User: A tyrosine on one of the target's strands sits amid the aromatic side chains of a 66-residue helical minibinder. The target is a DUF2963 domain-containing protein from Phytoplasma australiense, possibly just one domain of it.

Target: MQKIKKQRNRYAEDIIEYDPTTGNKTKLIRHRRGGSKLFIKEYHPETSNLIQAIYFYPNGTKYVYIYDSQTGRRIKRTIYNKDNTIRHNQHFN

Starting binder: SVREAYREMVEIVKTLPKKEAAEQLGIKFHQVHQRLEAQGTKRAEAAADMLFVLYVALPDQLARKQ

Predicted starting complex, target first:
């Protein structure tokens, strides 16, 4: 059974999902109030480390980050144009 | 800090023409956000999230003040 929490402030609304066994946050969706998504983040249920983040820019550009679930290290960033072609791709050590 | 970055972003939007402000705002935001993301801490993550929200909202917010 998955637990979901909604919270709201002046600029944005969050939808937060939690792992039912560990109680840790596993997903955060932030969007404009009544509007489009701002970012989506996923977290490992055991380590709580961020493992993926997608940022939605106003011009349609998307930044996608991938992280190592055990260390929390940033592994990769891919920047997509509005038409989903890759603008830039970077790997981190 | 996020507070300093936000103040600089506000100044950019207030002092430059809309098109030029959008360009400079993106440069400043990206510079600070990338630095925060590289730190890899929970505190830096929270700061980067707040900065992103402010960055996305700032041009619309200030345009409406007119």
């Amino acid at each position: 059974m998955q637990k979901i929490k909604k919270q709201r402030n002046r600029y944005a609304e969050d939808i937060i999902e939690y792992d039912p066994t560990t109680g840790n946050k596993t997903k955060l969706i932030r969007h404009r109030r009544g509007g489009s998504k701002l970012f989506i983040k996923e977290y490992h249920p055991e380590t709580s480390n961020l493992i993926q983040a997608i940022y939605f820019y106003p011009n349609g550009t998307k930044y996608v980050y991938i992280y190592d679930s055990q260390t929390g290290r940033r592994i990769k960033r891919t920047i997509y144009n509005k038409d989903n072609t890759i603008r830039h791709n970077q790997h981190f050590n | 800090s996020v507070r300093e970055a936000y103040r600089e972003m506000v100044e950019i939007v207030k002092t430059l023409p809309k098109k030029e402000a959008a360009e400079q705002l993106g440069i400043k935001f990206h510079q600070v956000h990338q630095r925060l993301e590289a730190q890899g801490t929970k505190r830096a993550e929270a700061a980067a999230d707040m900065l992103f929200v402010l960055y996305v909202a700032l041009p619309d917010q200030l345009a409406r003040k007119q």

Advisor: That is the target's Tyr57. Every structure and outcome here comes from prediction, and none from a binding measurement. Each round alters the best design so far and is compared with it. Substituted residues are the binder's, and their contact partners are the target's.

User: First come H30D, H33M and E45Q. His30 rests on Tyr63 and His33 on Tyr55, while Glu45 salt-bridges Lys41 and hydrogen-bonds to Tyr43. Would this variant outcompete the start?

Advisor: No, it is predicted to lose badly. No reliable pose emerges, and the blame cannot be divided among the substitutions.

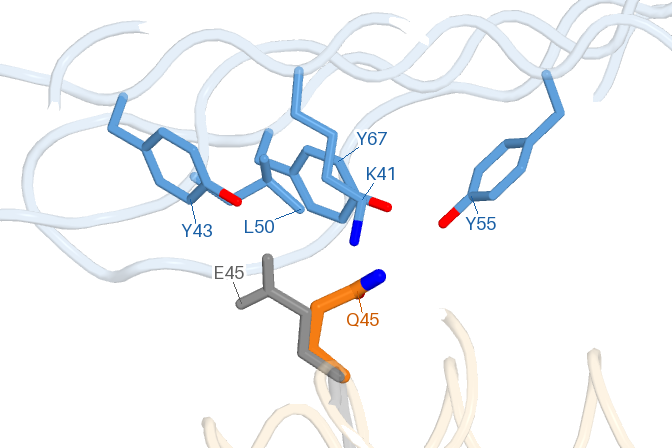
E45Q overlaid on the earlier pose near Lys41 and Tyr43, with the old side chain gray, the new orange and target residues blue. Only one of the repeated predictions is pictured each time, with dashes for its possible hydrogen bonds; some don't hold up in repeat predictions, and the text doesn't count them.

User: F52A replaces a ring lying against Leu38, Tyr55 and Tyr57. Stronger binder, weaker or unchanged?

Advisor: Much weaker, by prediction, with no dependable pose. Alanine probably leaves this hydrophobic patch unfilled.

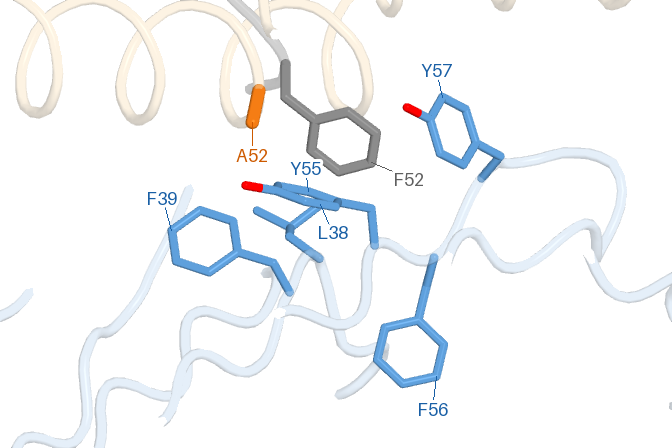
F52A beside Leu38, Tyr55 and Tyr57.

User: Does E45P, at the glutamate holding Lys41 and Tyr43, make association less stable?

Advisor: Yes, far less in the model, which cannot place the binder confidently. Besides removing the charge, proline may distort the third helix.

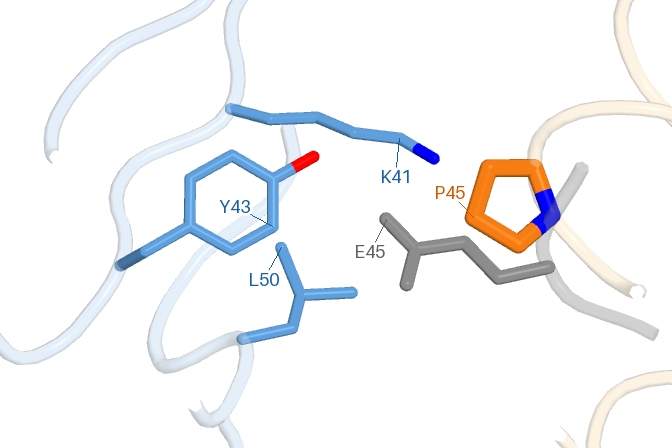
E45P overlaid on the earlier pose near Lys41 and Tyr43.

User: Would E45Q alone, replacing the same contacts, outcompete the start?

Advisor: Plausibly not; the predictions are evenly matched. Gln45 settles against Leu50, and binder Lys42 loses its hydrogen bond to the target's Ser48 backbone. The salt bridge seems dispensable, suggesting that proline's problem is the backbone.

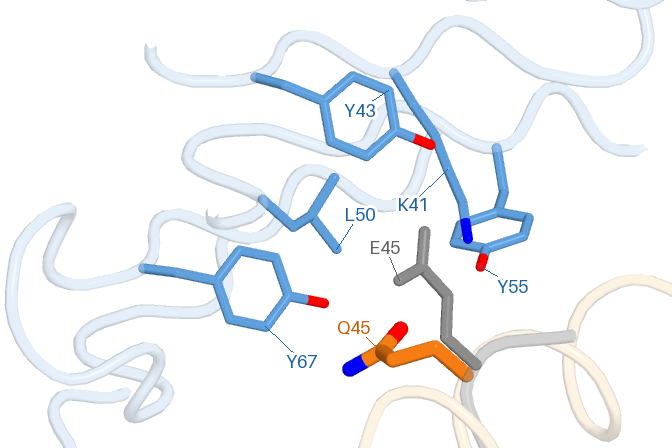
E45Q among Lys41, Tyr43 and Leu50.

User: Phe29 touches Tyr57, His33 touches Tyr55 and Gln61 touches Tyr11. How would you classify F29H, H33L and Q61R together?

Advisor: As a weaker predicted binder. Its pose is uncertain, so the contacts offer no explanation.

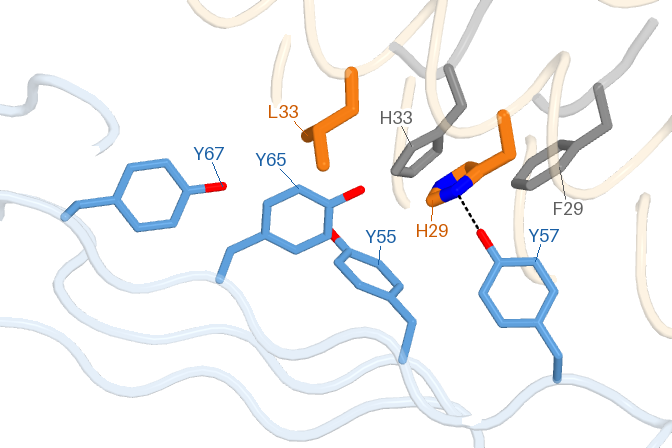
H33L and F29H near Tyr55 and Tyr57.

User: Next are E37D, E45Q and V56M. Glu37 hydrogen-bonds to Tyr55 and Tyr67, Glu45 pairs with Lys41, and Val56 meets Leu38 and Pro58. Is association destabilized?

Advisor: Yes, severely in the prediction, leaving no trustworthy pose. E45Q alone is tolerated, so the shorter acid or longer methionine may be responsible.

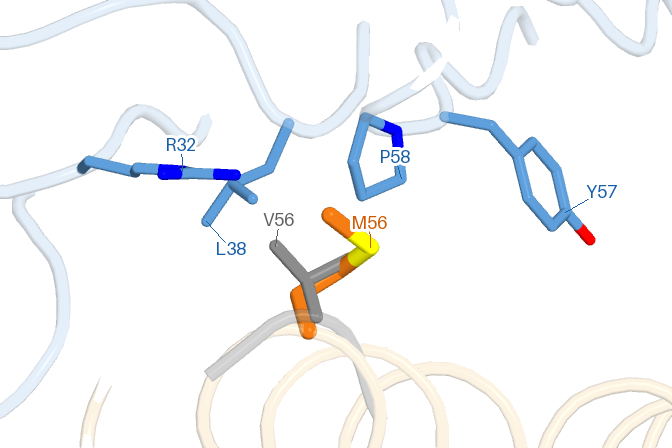
V56M overlaid on the earlier pose near Leu38 and Pro58.

User: F29Q, E45Y and F52W alter the contacts with Tyr57, Lys41 and the Leu38 patch, respectively. Would they beat the start?

Advisor: No, the variant is expected to fall far behind. No convincing pose forms; tryptophan might crowd the patch, but its effect is not isolated.

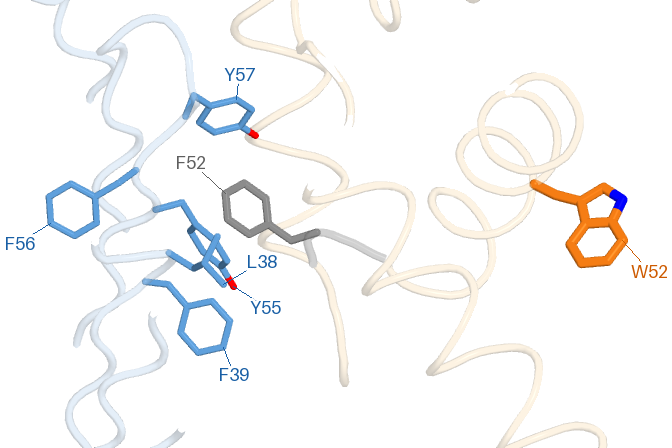
F52W overlaid on the earlier pose near Leu38, Tyr55 and Tyr57.

User: E37W replaces the partner of Tyr55 and Tyr67, and F52Q the ring on Leu38, Tyr55 and Tyr57. Stronger, weaker or unchanged?

Advisor: Stronger, by prediction, and both carry forward. The pose shifts: Trp37 lies against Leu50, Tyr55 and Tyr65, hydrogen-bonding to Tyr55 and, through a backbone contact, Arg74. Gln52 touches Leu38 and Phe39, binder His33 and Gln34 reach Tyr57, and Glu45 releases Lys41. The new ring may compensate for the lost one.

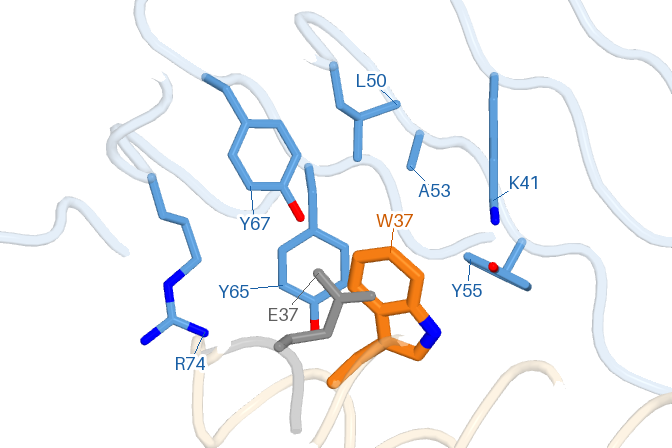
E37W among Leu50, Tyr55, Tyr65 and Arg74.

User: Ala57 sits against Tyr11. Does A57Y make association less stable?

Advisor: Yes, much less as modelled, with no settled pose. There is probably too little room for a ring.

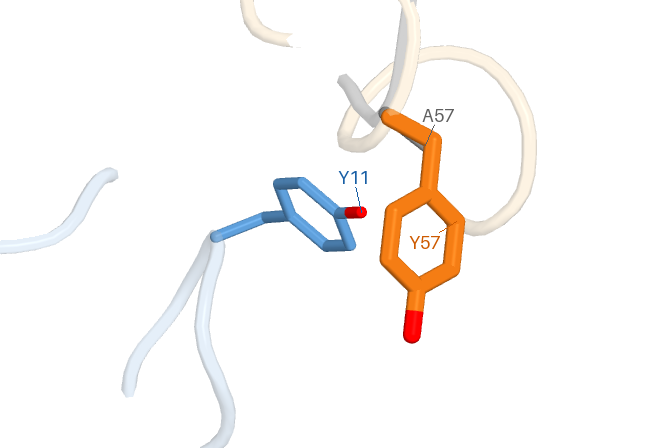
A57Y overlaid on the earlier pose beside Tyr11.

User: His30 contacts Tyr57 and hydrogen-bonds to Tyr63; Asp49 salt-bridges Lys41 and hydrogen-bonds to Tyr55. Would H30Y with D49E outcompete the best design so far?

Advisor: No, a heavy loss is predicted, and the pose is unreliable. Either larger side chain could upset those bonds.

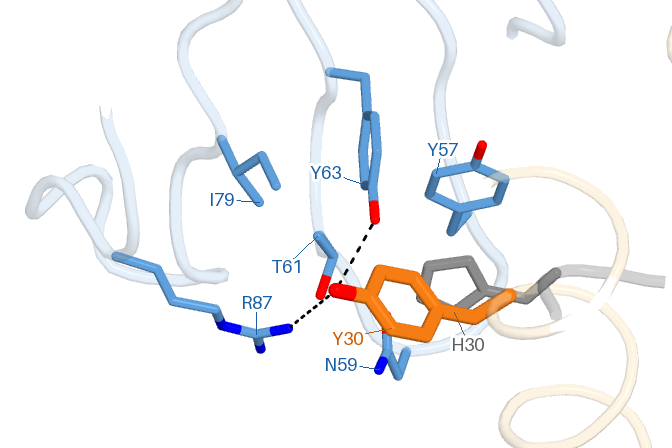
H30Y near Tyr57 and Tyr63.

User: Phe29 leans on Tyr57, while Gln34 touches Tyr63 and makes a backbone hydrogen bond with Tyr57. Where do F29L and Q34M together fall?

Advisor: Among the much weaker predicted binders, without a credible pose. Disturbed packing around Tyr57 is a possible cause.

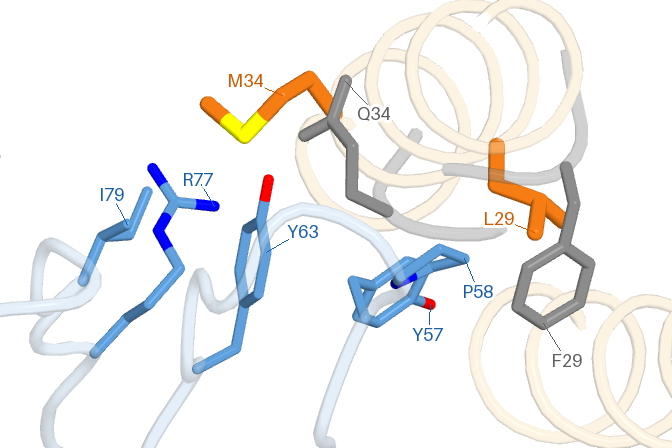
Q34M and F29L near Tyr57 and Tyr63.

User: Does D49S, at the aspartate bridging Lys41 and Tyr55, destabilize the complex?

Advisor: Yes, greatly in the model, and no firm pose remains. Serine is short and neutral, so it probably cannot hold both partners.

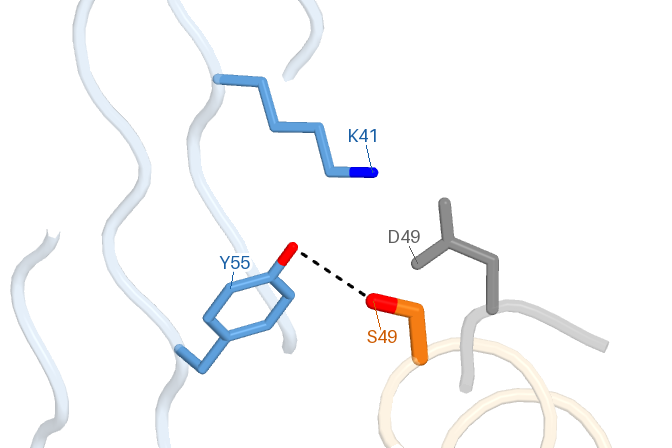
D49S beside Lys41 and Tyr55.

User: Now Q34K, A38K and D49N. Gln34 contacts Tyr57 and Tyr63, Ala38 has a backbone hydrogen bond with Arg74, and Asp49 holds Lys41 and Tyr55. Would this variant compete better?

Advisor: No, it is predicted to do far worse, with no clear pose. Adding lysines and removing an acid may suit this basic surface poorly.

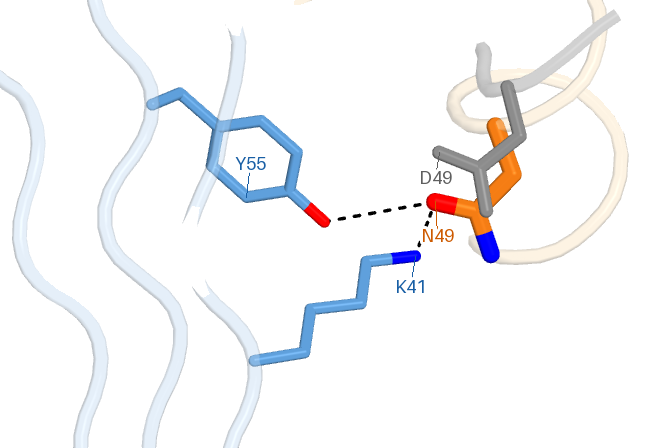
D49N beside Lys41 and Tyr55.

User: Met50 has no lasting contact with the target. Is M50E stronger, weaker or unchanged?

Advisor: Stronger, by prediction, so it is kept. Glu50 makes no lasting contact either, but binder Asp49 and Gln52 gain hydrogen bonds with Arg30, and Val53 meets Arg8. Gln34's packing on Tyr57 and Ala38's bond with Arg74 disappear. The effect looks indirect, perhaps long-range attraction to the positively charged target.

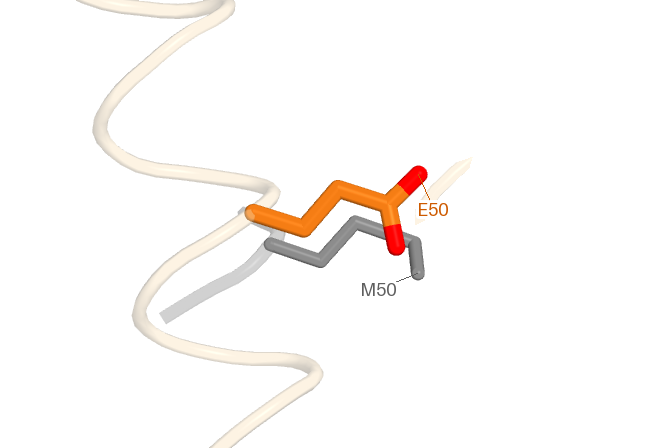
M50E, with no target residue close enough to draw.

User: Trp37 contacts Tyr55, Tyr65 and Arg74; Gln52 contacts Arg30, Leu38 and Phe39; Pro59 grazes Arg32. Do W37E, Q52F and P59A make association less stable?

Advisor: No, the computed association becomes more stable, and all three carry forward. The pose shifts again. Glu37 hydrogen-bonds to Tyr65, Phe52 nestles among Leu38, Phe39, Tyr55 and Tyr57, and Ala59 meets Pro58. Binder Glu45 regains Lys41, though His30 loses its bond to Tyr63. Refilling the patch and removing a helix proline could both help.

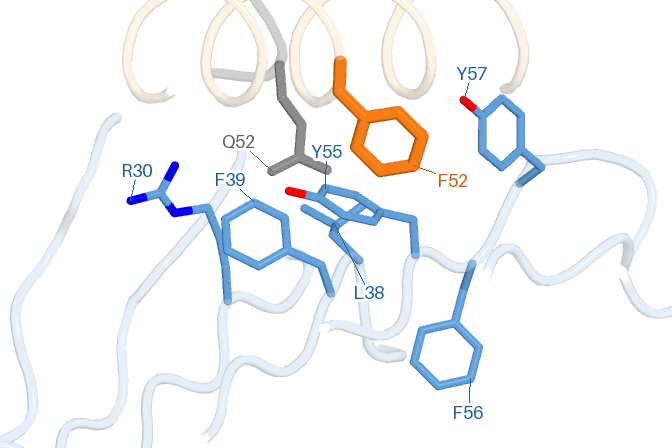
Q52F among Leu38, Phe39, Tyr55 and Tyr57.

User: Glu45 pairs with Lys41, and Val56 rests on Leu38 and Pro58. Would E45Q with V56Y outcompete the best design so far?

Advisor: No, it is expected to lose by a wide margin. Gln45 only brushes Lys41, Leu50 and Tyr67. Tyr56 reaches Arg32, Leu38, Tyr57 and Pro58, but binder His30, Asp49 and Ala59 lose packing, perhaps displaced by its bulk.

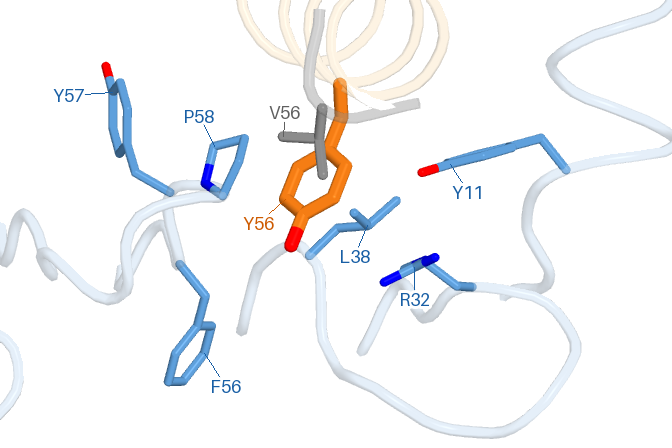
V56Y near Arg32, Leu38, Tyr57 and Pro58.

User: And V56Y alone, at that Leu38 and Pro58 contact: which category?

Advisor: Much weaker, as predicted. Tyr56 finds the same partners and a few contacts appear elsewhere, but binder Asp49, Tyr55 and Ala57 lose packing on the target's Tyr55, Pro58 and Tyr11, respectively. The ring alone is enough to cause a loss, probably by wedging its neighbors away.

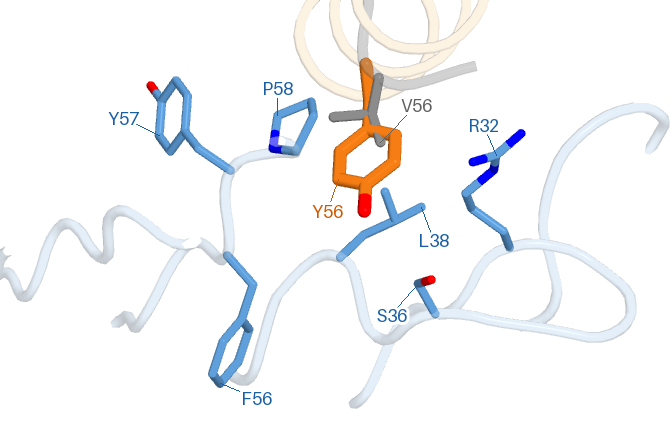
V56Y alone near Arg32, Leu38, Tyr57 and Pro58.

User: Lys14 makes no steady contact, and Asp60 salt-bridges Arg32. Do K14R and D60K destabilize association?

Advisor: Yes, in the prediction. Arg14 stays unengaged, Lys60 puts a positive charge against Arg32, and binder His30 leaves Tyr57. Repulsion is the likeliest cause, though D60K is not tested alone.

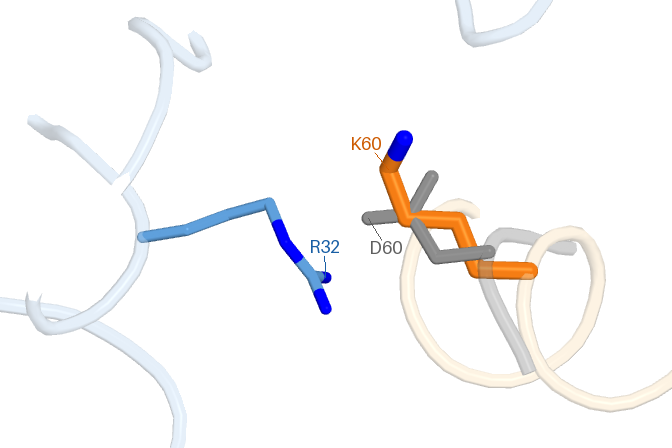
D60K beside Arg32.

User: Which design is best overall?

Advisor: The one from the W37E, Q52F and P59A round, predicted to bind far better than the start, with a confident interface. Since positions 37 and 52 revert, only M50E and P59A distinguish it from the start.

Final binder: SVREAYREMVEIVKTLPKKEAAEQLGIKFHQVHQRLEAQGTKRAEAAADELFVLYVALADQLARKQ

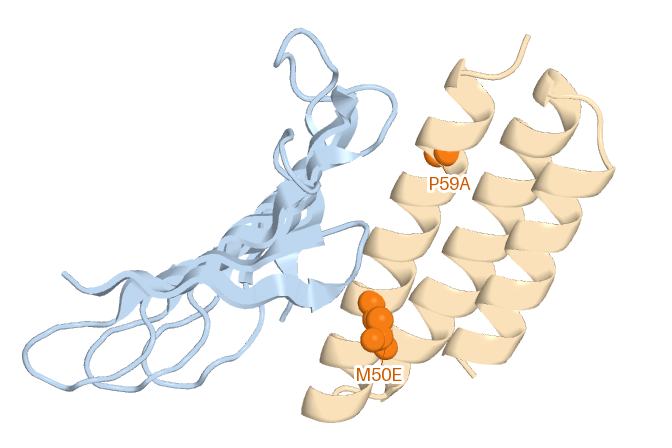
The final complex, with the target pale blue, the binder pale orange and side chains differing from the start as orange spheres.

User: What does this target want from a binder?

Advisor: The predictions favor binder Phe52 in the patch formed by the target's Leu38, Phe39, Tyr55 and Tyr57; glutamine works there alongside Trp37, in a shifted pose. Binder Phe29, His30 and Tyr55 cover the target's Tyr57. Compact side chains suit the edge: binder Val56 against Leu38 and Pro58, Ala57 against Tyr11, and Ala59 against Pro58.

Acids on the binder supply the rest: Asp49 for the target's Lys41 and Tyr55, Asp60 for Arg32, Glu37 for Tyr65, and Glu50 without direct contact. Glu45 also pairs with Lys41, but its charge is dispensable in the starting design.

The predictions disfavor alanine at binder position 52, serine at 49, proline at 45, tyrosine at 56 or 57, and probably a positive charge facing the target's Arg32.